Biochemist: A lone tryptophan sits among arginines at this site on a C-type lysozyme inhibitor domain-containing protein from Alphaproteobacteria. The binder is a nanobody, and numbering runs sequentially along each chain, with no antibody scheme.

The target is: MRSLLIALPLFAMLASPAHATGGFVCRTAAEPAIEIAVGFGHTAGSALFAHRLQVDGRDVPVEAPQWWLDDGELRLVLTDPQANERLAVVKAVRKGDAYDGSVLYQGRHHWIRCRES

The starting nanobody is: QVQLVESGGALVQPGGSLRLSCAASGFTFRAHQSRWYRQAPGKEREWVATIMREDNITAYEDSVKGRFTISRDDARNTVYLQMNSLKPEDTAVYYCAKTYDIPGSIFSTVSWGQGTQVTVSS

Structural biologist: All the structures and outcomes here are computed predictions, and real binding may differ.

Biochemist: The first candidate carries H32P, in the nanobody's CDR1. How does it fare?

Structural biologist: It is predicted to be damaging. His32 rests against the target's Arg27, and with proline there the nanobody has no reliable placement. Proline restricts the backbone and may alter the loop in this setting. The starting design remains the incumbent, our best so far.

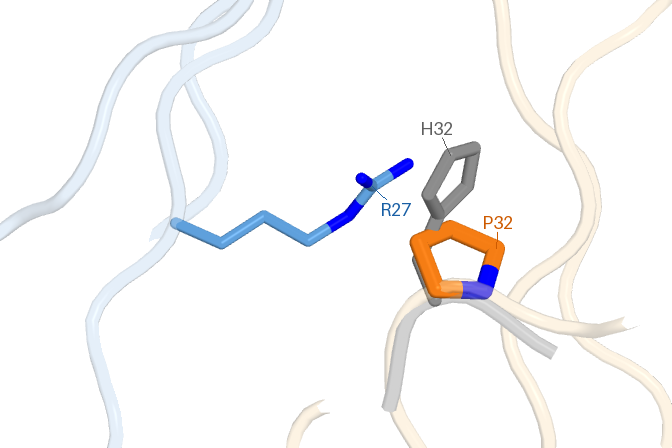
H32P beside target Arg27, with the old side chain in gray, the new one in orange and target residues in blue. The close-ups each come from a single predicted structure, whose polar contacts are dashed; the text goes by what most predictions agree on, which may be fewer bonds.

Biochemist: What about D55S, in CDR2?

Structural biologist: That is a predicted loss. Asp55 forms a salt bridge with the target's Arg113, which neutral serine cannot do. The candidate's position on the target is uncertain, but losing that charge pair is a plausible cause.

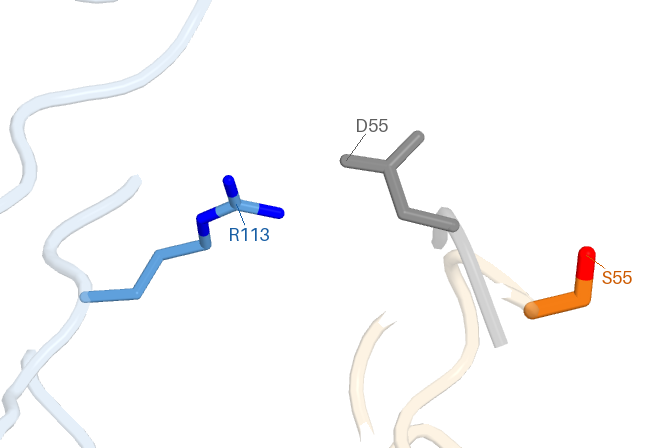
D55S with the target's Arg113.

Biochemist: And T99D, in CDR3?

Structural biologist: It is predicted to diminish binding. Thr99 only grazes the target's Arg27 and Glu35, and no dependable arrangement emerges with aspartate. Repulsion from Glu35, or the cost of stripping water from a carboxylate, may outweigh any attraction to the arginine.

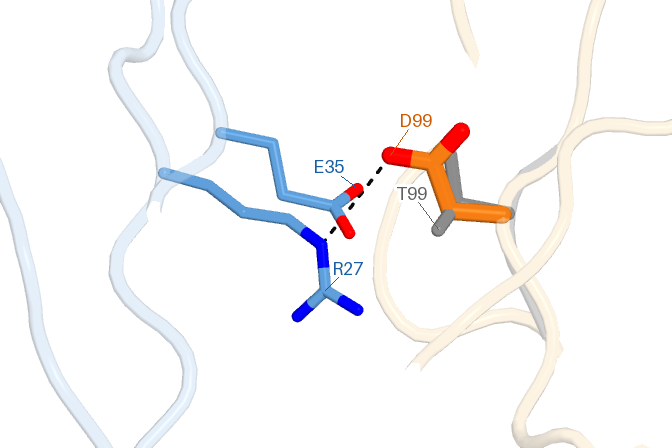
T99D near target residues Arg27 and Glu35.

Biochemist: What does M52W do in CDR2?

Structural biologist: The mutation is predicted to destabilize the complex. Met52 lies against the target's Ala29 and Trp111, the tryptophan you mention. The new contacts are unclear, though I suspect a rigid indole cannot fit where a flexible methionine does.

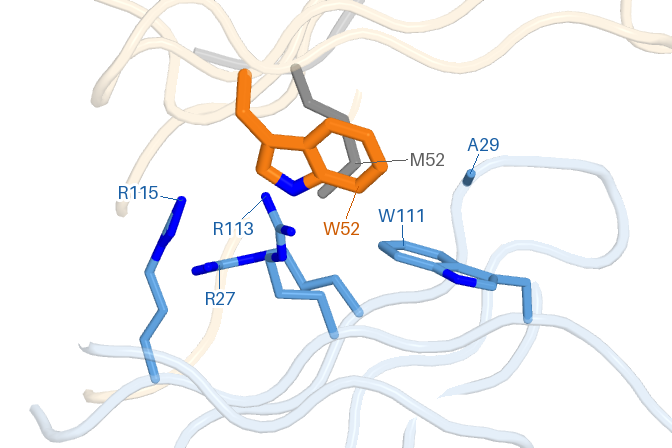
M52W amid the target's Arg27, Ala29, Trp111, Arg113 and Arg115.

Biochemist: How about G104K, in CDR3?

Structural biologist: It comes out as a predicted loss, so the starting design still stands. Gly104 just brushes the target's Ala20, and the lysine candidate cannot be placed with confidence. So faint a contact explains little; the loop may need glycine's backbone freedom.

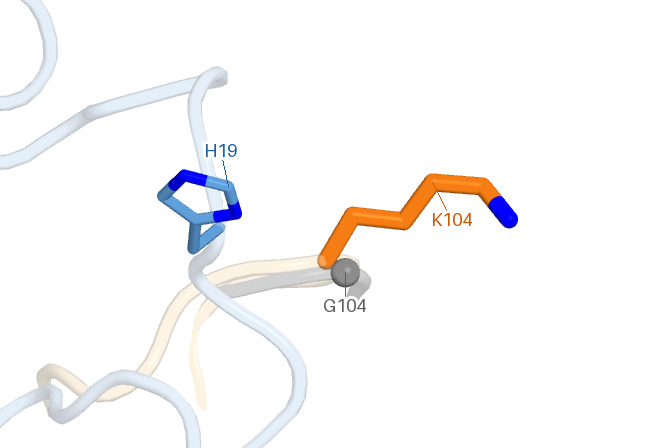
G104K with target His19.

Biochemist: What happens with T99W?

Structural biologist: It is predicted to boost binding, and this candidate becomes the incumbent. Where threonine hardly reaches the target, tryptophan packs against its Ala33. Elsewhere, the nanobody's Arg35 gains a hydrogen bond to the backbone of target Ala30, while its Glu54 and Asp101 form salt bridges with target Arg113 and Arg27, respectively. The nanobody's Gln33 gives up a hydrogen bond to the backbone of target Thr28. My reading is that the large ring fills vacant space and helps seat the surrounding loops.

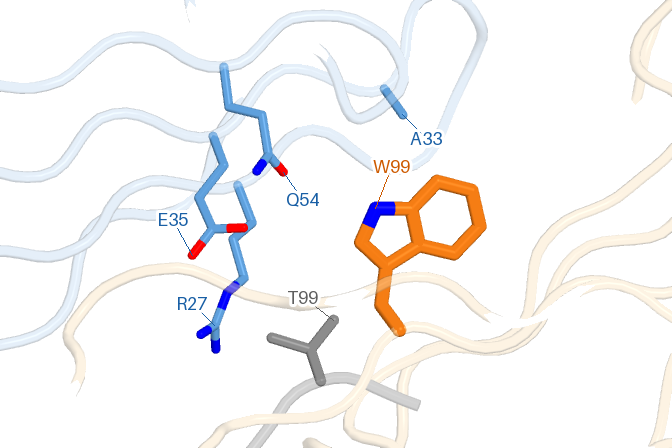
T99W among target residues Arg27, Ala33, Glu35 and Gln54.

Biochemist: With Trp99 carried forward, what does F107D do in CDR3?

Structural biologist: It is predicted to be severely damaging. In the incumbent, Phe107 leans on the target's Arg52. Aspartate might seem a natural partner for arginine, yet no convincing complex results. The target's Glu35 is also nearby, so this patch may be less welcoming to negative charge than the arginine suggests.

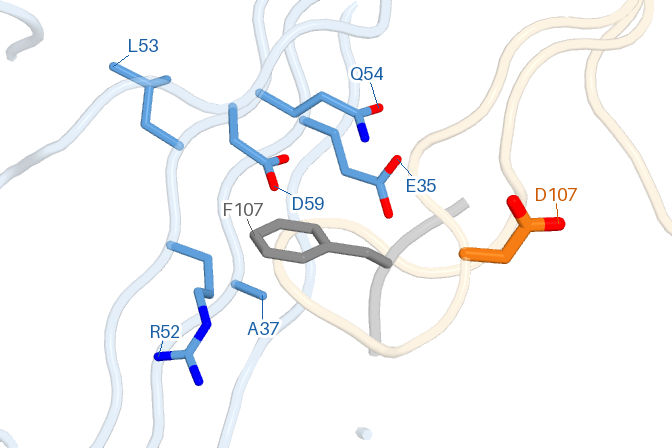
F107D laid onto the earlier design's pose, with target residues including Glu35, Ala37 and Arg52.

Biochemist: And W99I, swapping the ring for a branched side chain?

Structural biologist: That is a large predicted loss. The ring that meets target Ala33 is gone, and the binding mode becomes uncertain. With threonine, aspartate and isoleucine all trailing tryptophan, I infer that this position needs the indole's reach or shape, and that hydrophobicity alone is insufficient.

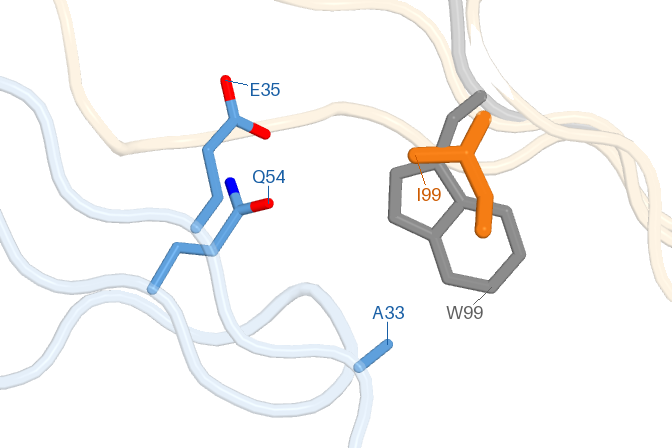
W99I superimposed on the earlier design's pose, beside target Ala33, Glu35 and Gln54.

Biochemist: What about R35M, in the nanobody's CDR1?

Structural biologist: It is predicted to destabilize the complex greatly. Arg35 hydrogen-bonds to the target's backbone at Thr28, Ala29 and Ala30, and also touches its Ala33. Methionine is long but cannot donate side-chain hydrogen bonds to a loop's carbonyls, which probably explains why this candidate finds no clear seat.

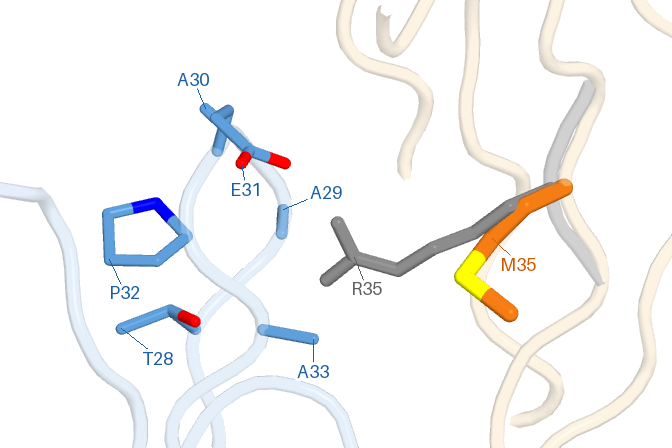
R35M laid onto the earlier design's pose, alongside the target loop from Thr28 to Ala33.

Biochemist: How does V110I, in CDR3, compare?

Structural biologist: It is predicted to be tolerated, with essentially no change, so the incumbent keeps valine. Either side chain merely skims the target's Gly57, and the extra carbon seems to find nothing useful to touch.

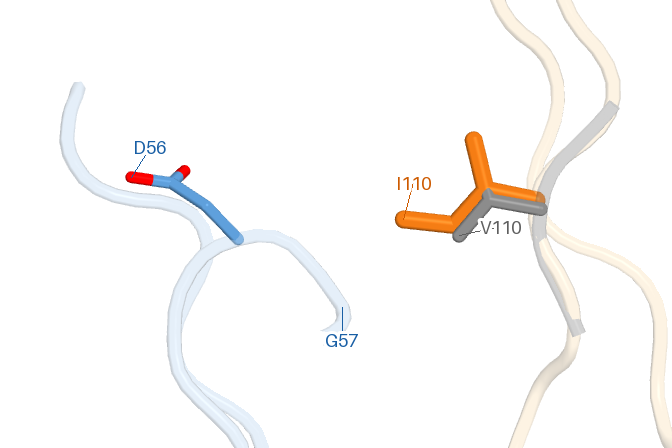
V110I next to the target's Asp56 and Gly57.

Biochemist: And S108R, in the same loop?

Structural biologist: Predicted binding is sharply diminished. Ser108 hydrogen-bonds to the target's Glu35 and, through its own backbone, to target Gln54. Arginine trades those bonds for packing against target Val25 and Glu35, and brings its positive charge close to target Arg27. Lost bonds and repulsion probably both contribute.

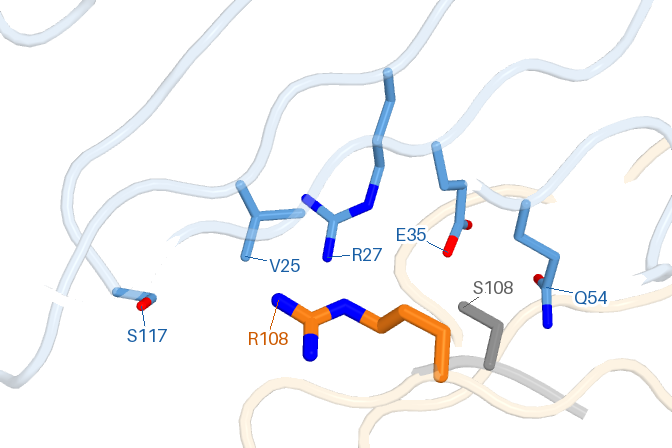
S108R with target Val25, Arg27, Glu35, Gln54 and Ser117.

Biochemist: What comes of T50Q, in CDR2?

Structural biologist: A large predicted loss. Thr50 both packs against the target's Ala29 and hydrogen-bonds to its backbone. The glutamine candidate has no trustworthy placement. Although also polar, glutamine probably carries its bonding group too far out for such a close fit.

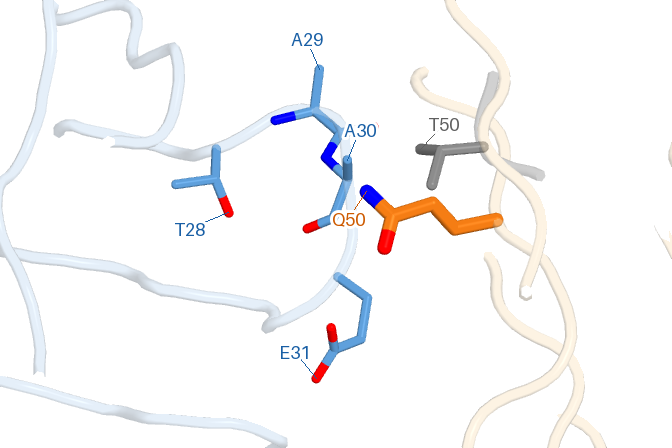
T50Q by the target's Thr28, Ala29, Ala30 and Glu31.

Biochemist: What does H32P do in the incumbent carrying Trp99?

Structural biologist: Here it is predicted to be advantageous, and it is carried forward. Proline rests on target Arg27, as histidine does. The nanobody's Gln33 and Met52 now pack against that arginine too, and its Asp55 gains a salt bridge to target Arg115. In exchange, its Glu54 loses the bridge to target Arg113, and its Ala59 leaves target Ala30.

The same mutation is a predicted loss in the starting design, and the backgrounds differ only at position 99. Perhaps a stiffer CDR1 helps only once Trp99 has settled the interface.

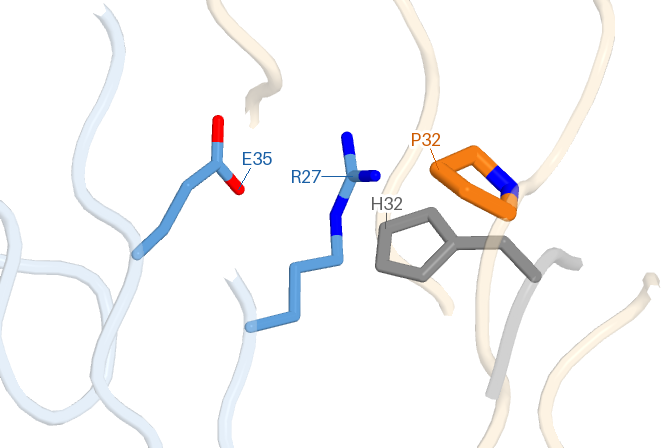
H32P with target Arg27 and Glu35.

Biochemist: With Pro32 and Trp99 in place, how does M52Y fare?

Structural biologist: It is predicted to be highly damaging. Met52 now fits among the target's Arg27, Ala29 and Trp111, whereas tyrosine leaves the complex poorly defined. As with tryptophan here, a broad, rigid ring seems ill suited to the space.

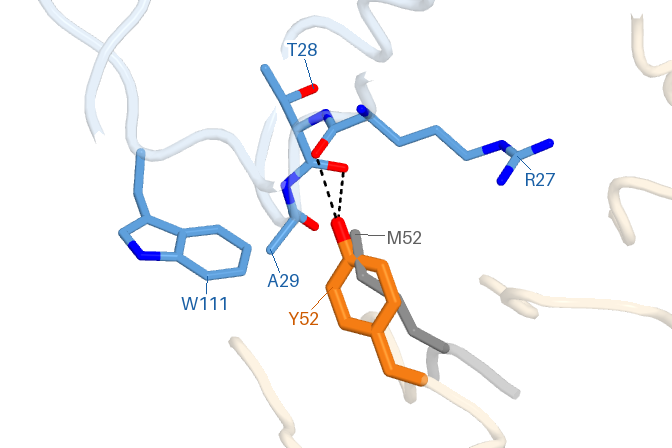
M52Y among target Arg27, Thr28, Ala29 and Trp111.

Biochemist: And a smaller side chain there, M52V?

Structural biologist: That is predicted to diminish binding greatly. Valine still touches target Trp111 but loses Arg27 and Ala29. The nanobody also loses the bridge from Asp55 to target Arg115 and the packing of Trp99 on target Ala33. Its Gln33 regains the bond to target Thr28's backbone and its Ala59 returns to target Ala30, apparently without compensating. Valine seems too short to span the gap that methionine fills.

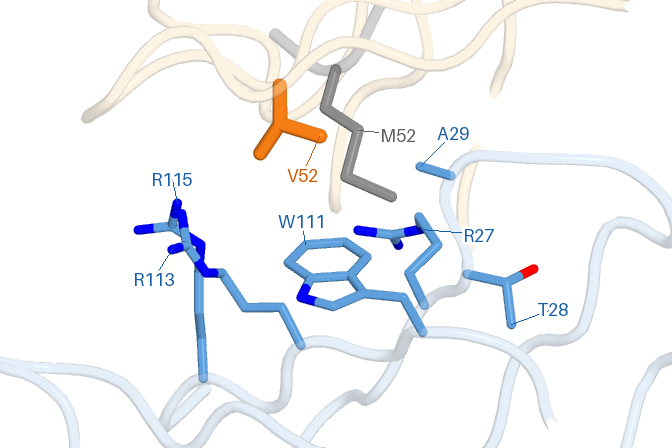
M52V with target residues including Arg27, Ala29, Trp111 and Arg115.

Biochemist: What about F107G, back in CDR3?

Structural biologist: It is predicted to stabilize the complex, giving a new incumbent. Phe107 packs against the target's Ala37 and Arg52, while glycine makes only glancing contact with those and target Glu35. However, the neighboring Ile106 now packs against Arg52 and hydrogen-bonds to it through its own backbone, and the nanobody's Val110 settles onto target Gly57.

Removing the ring may let the loop lie closer to the target's strands. Aspartate also removes the ring, in an earlier background, but it adds charge and lacks glycine's flexibility.

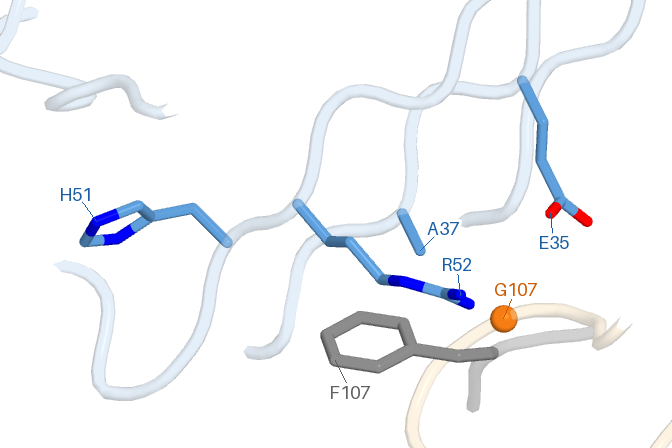
F107G beside the target's Glu35, Ala37, His51 and Arg52.

Biochemist: How does M52V do once Gly107 is present?

Structural biologist: It is again a large predicted loss. Methionine here contacts target Arg27, Thr28, Ala29 and Trp111, while valine scarcely reaches Ala29 and Arg113. On the nanobody, Asp55 loses its bridge to target Arg115, Ile57 its packing on target Arg113, and Ile106 its backbone bond to target Arg52, although Gln33 recovers its bond to target Thr28. Seeing this in both backgrounds strengthens the case that methionine's length matters.

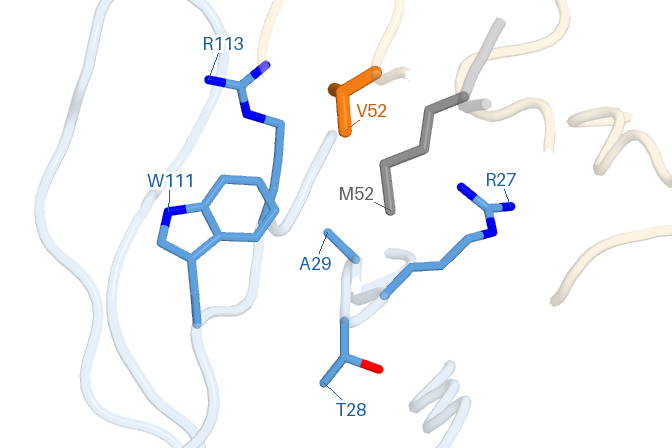
M52V near target Arg27, Thr28, Ala29, Trp111 and Arg113.

Biochemist: And Y100F, in CDR3?

Structural biologist: It is predicted to be neutral, and the incumbent keeps tyrosine. Neither ring has a persistent contact with the target. The nanobody's Ile106 loses its packing and backbone bond with target Arg52, and its Ser108 loses a hydrogen bond to target Arg27, so the contacts do not explain the unchanged outcome.

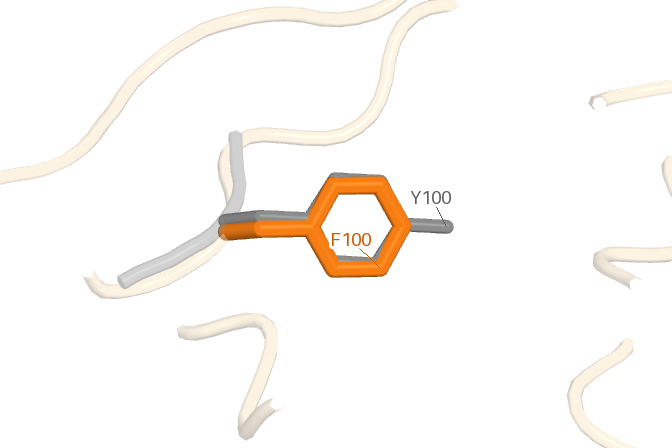
Y100F, with no target residue close enough to be drawn.

Biochemist: Which candidate ranks highest overall?

Structural biologist: The one combining H32P, T99W and F107G. It shows a large predicted gain over the start, and its interface is modelled with confidence.

Its sequence is: QVQLVESGGALVQPGGSLRLSCAASGFTFRAPQSRWYRQAPGKEREWVATIMREDNITAYEDSVKGRFTISRDDARNTVYLQMNSLKPEDTAVYYCAKWYDIPGSIGSTVSWGQGTQVTVSS

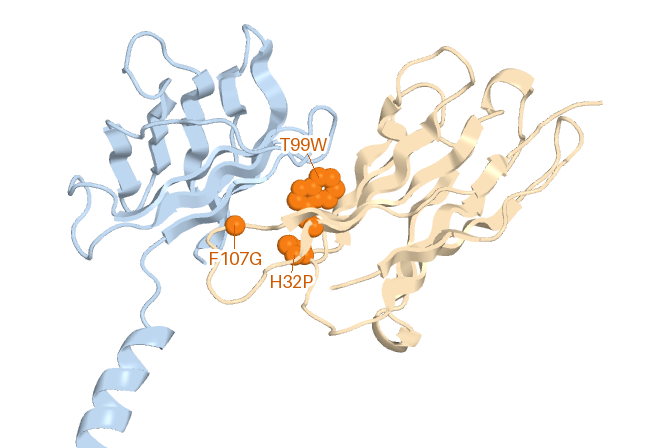
The whole final complex, with the target in pale blue, the nanobody in pale orange and the side chains that differ from the start as orange spheres.

Biochemist: So what does this target want from a binder?

Structural biologist: The predictions favor hydrogen-bond donors for the target's loop backbone from Thr28 to Ala30, supplied by the nanobody's Arg35 and Thr50, with framework Trp47 packed alongside. They favor a long, flexible methionine at binder position 52, reaching from that loop to target Trp111, and tryptophan at 99, which in the final design rests on target Ala33 and hydrogen-bonds to target Gln54. Acidic side chains at binder positions 55 and 101 pair with the target's arginines, and proline at 32 is favored when Trp99 is present.

Along the target's strands, the preference is for a close-lying CDR3, with hydrophobic Ile106, flexible Gly107 and small, polar Ser108. Conservative swaps at binder positions 100 and 110 make little difference. The predictions argue against aromatic rings or valine at 52, aspartate at 99 or 107, isoleucine at 99, glutamine at 50, long positive side chains at 104 or 108, and removing the charged groups at 35 or 55.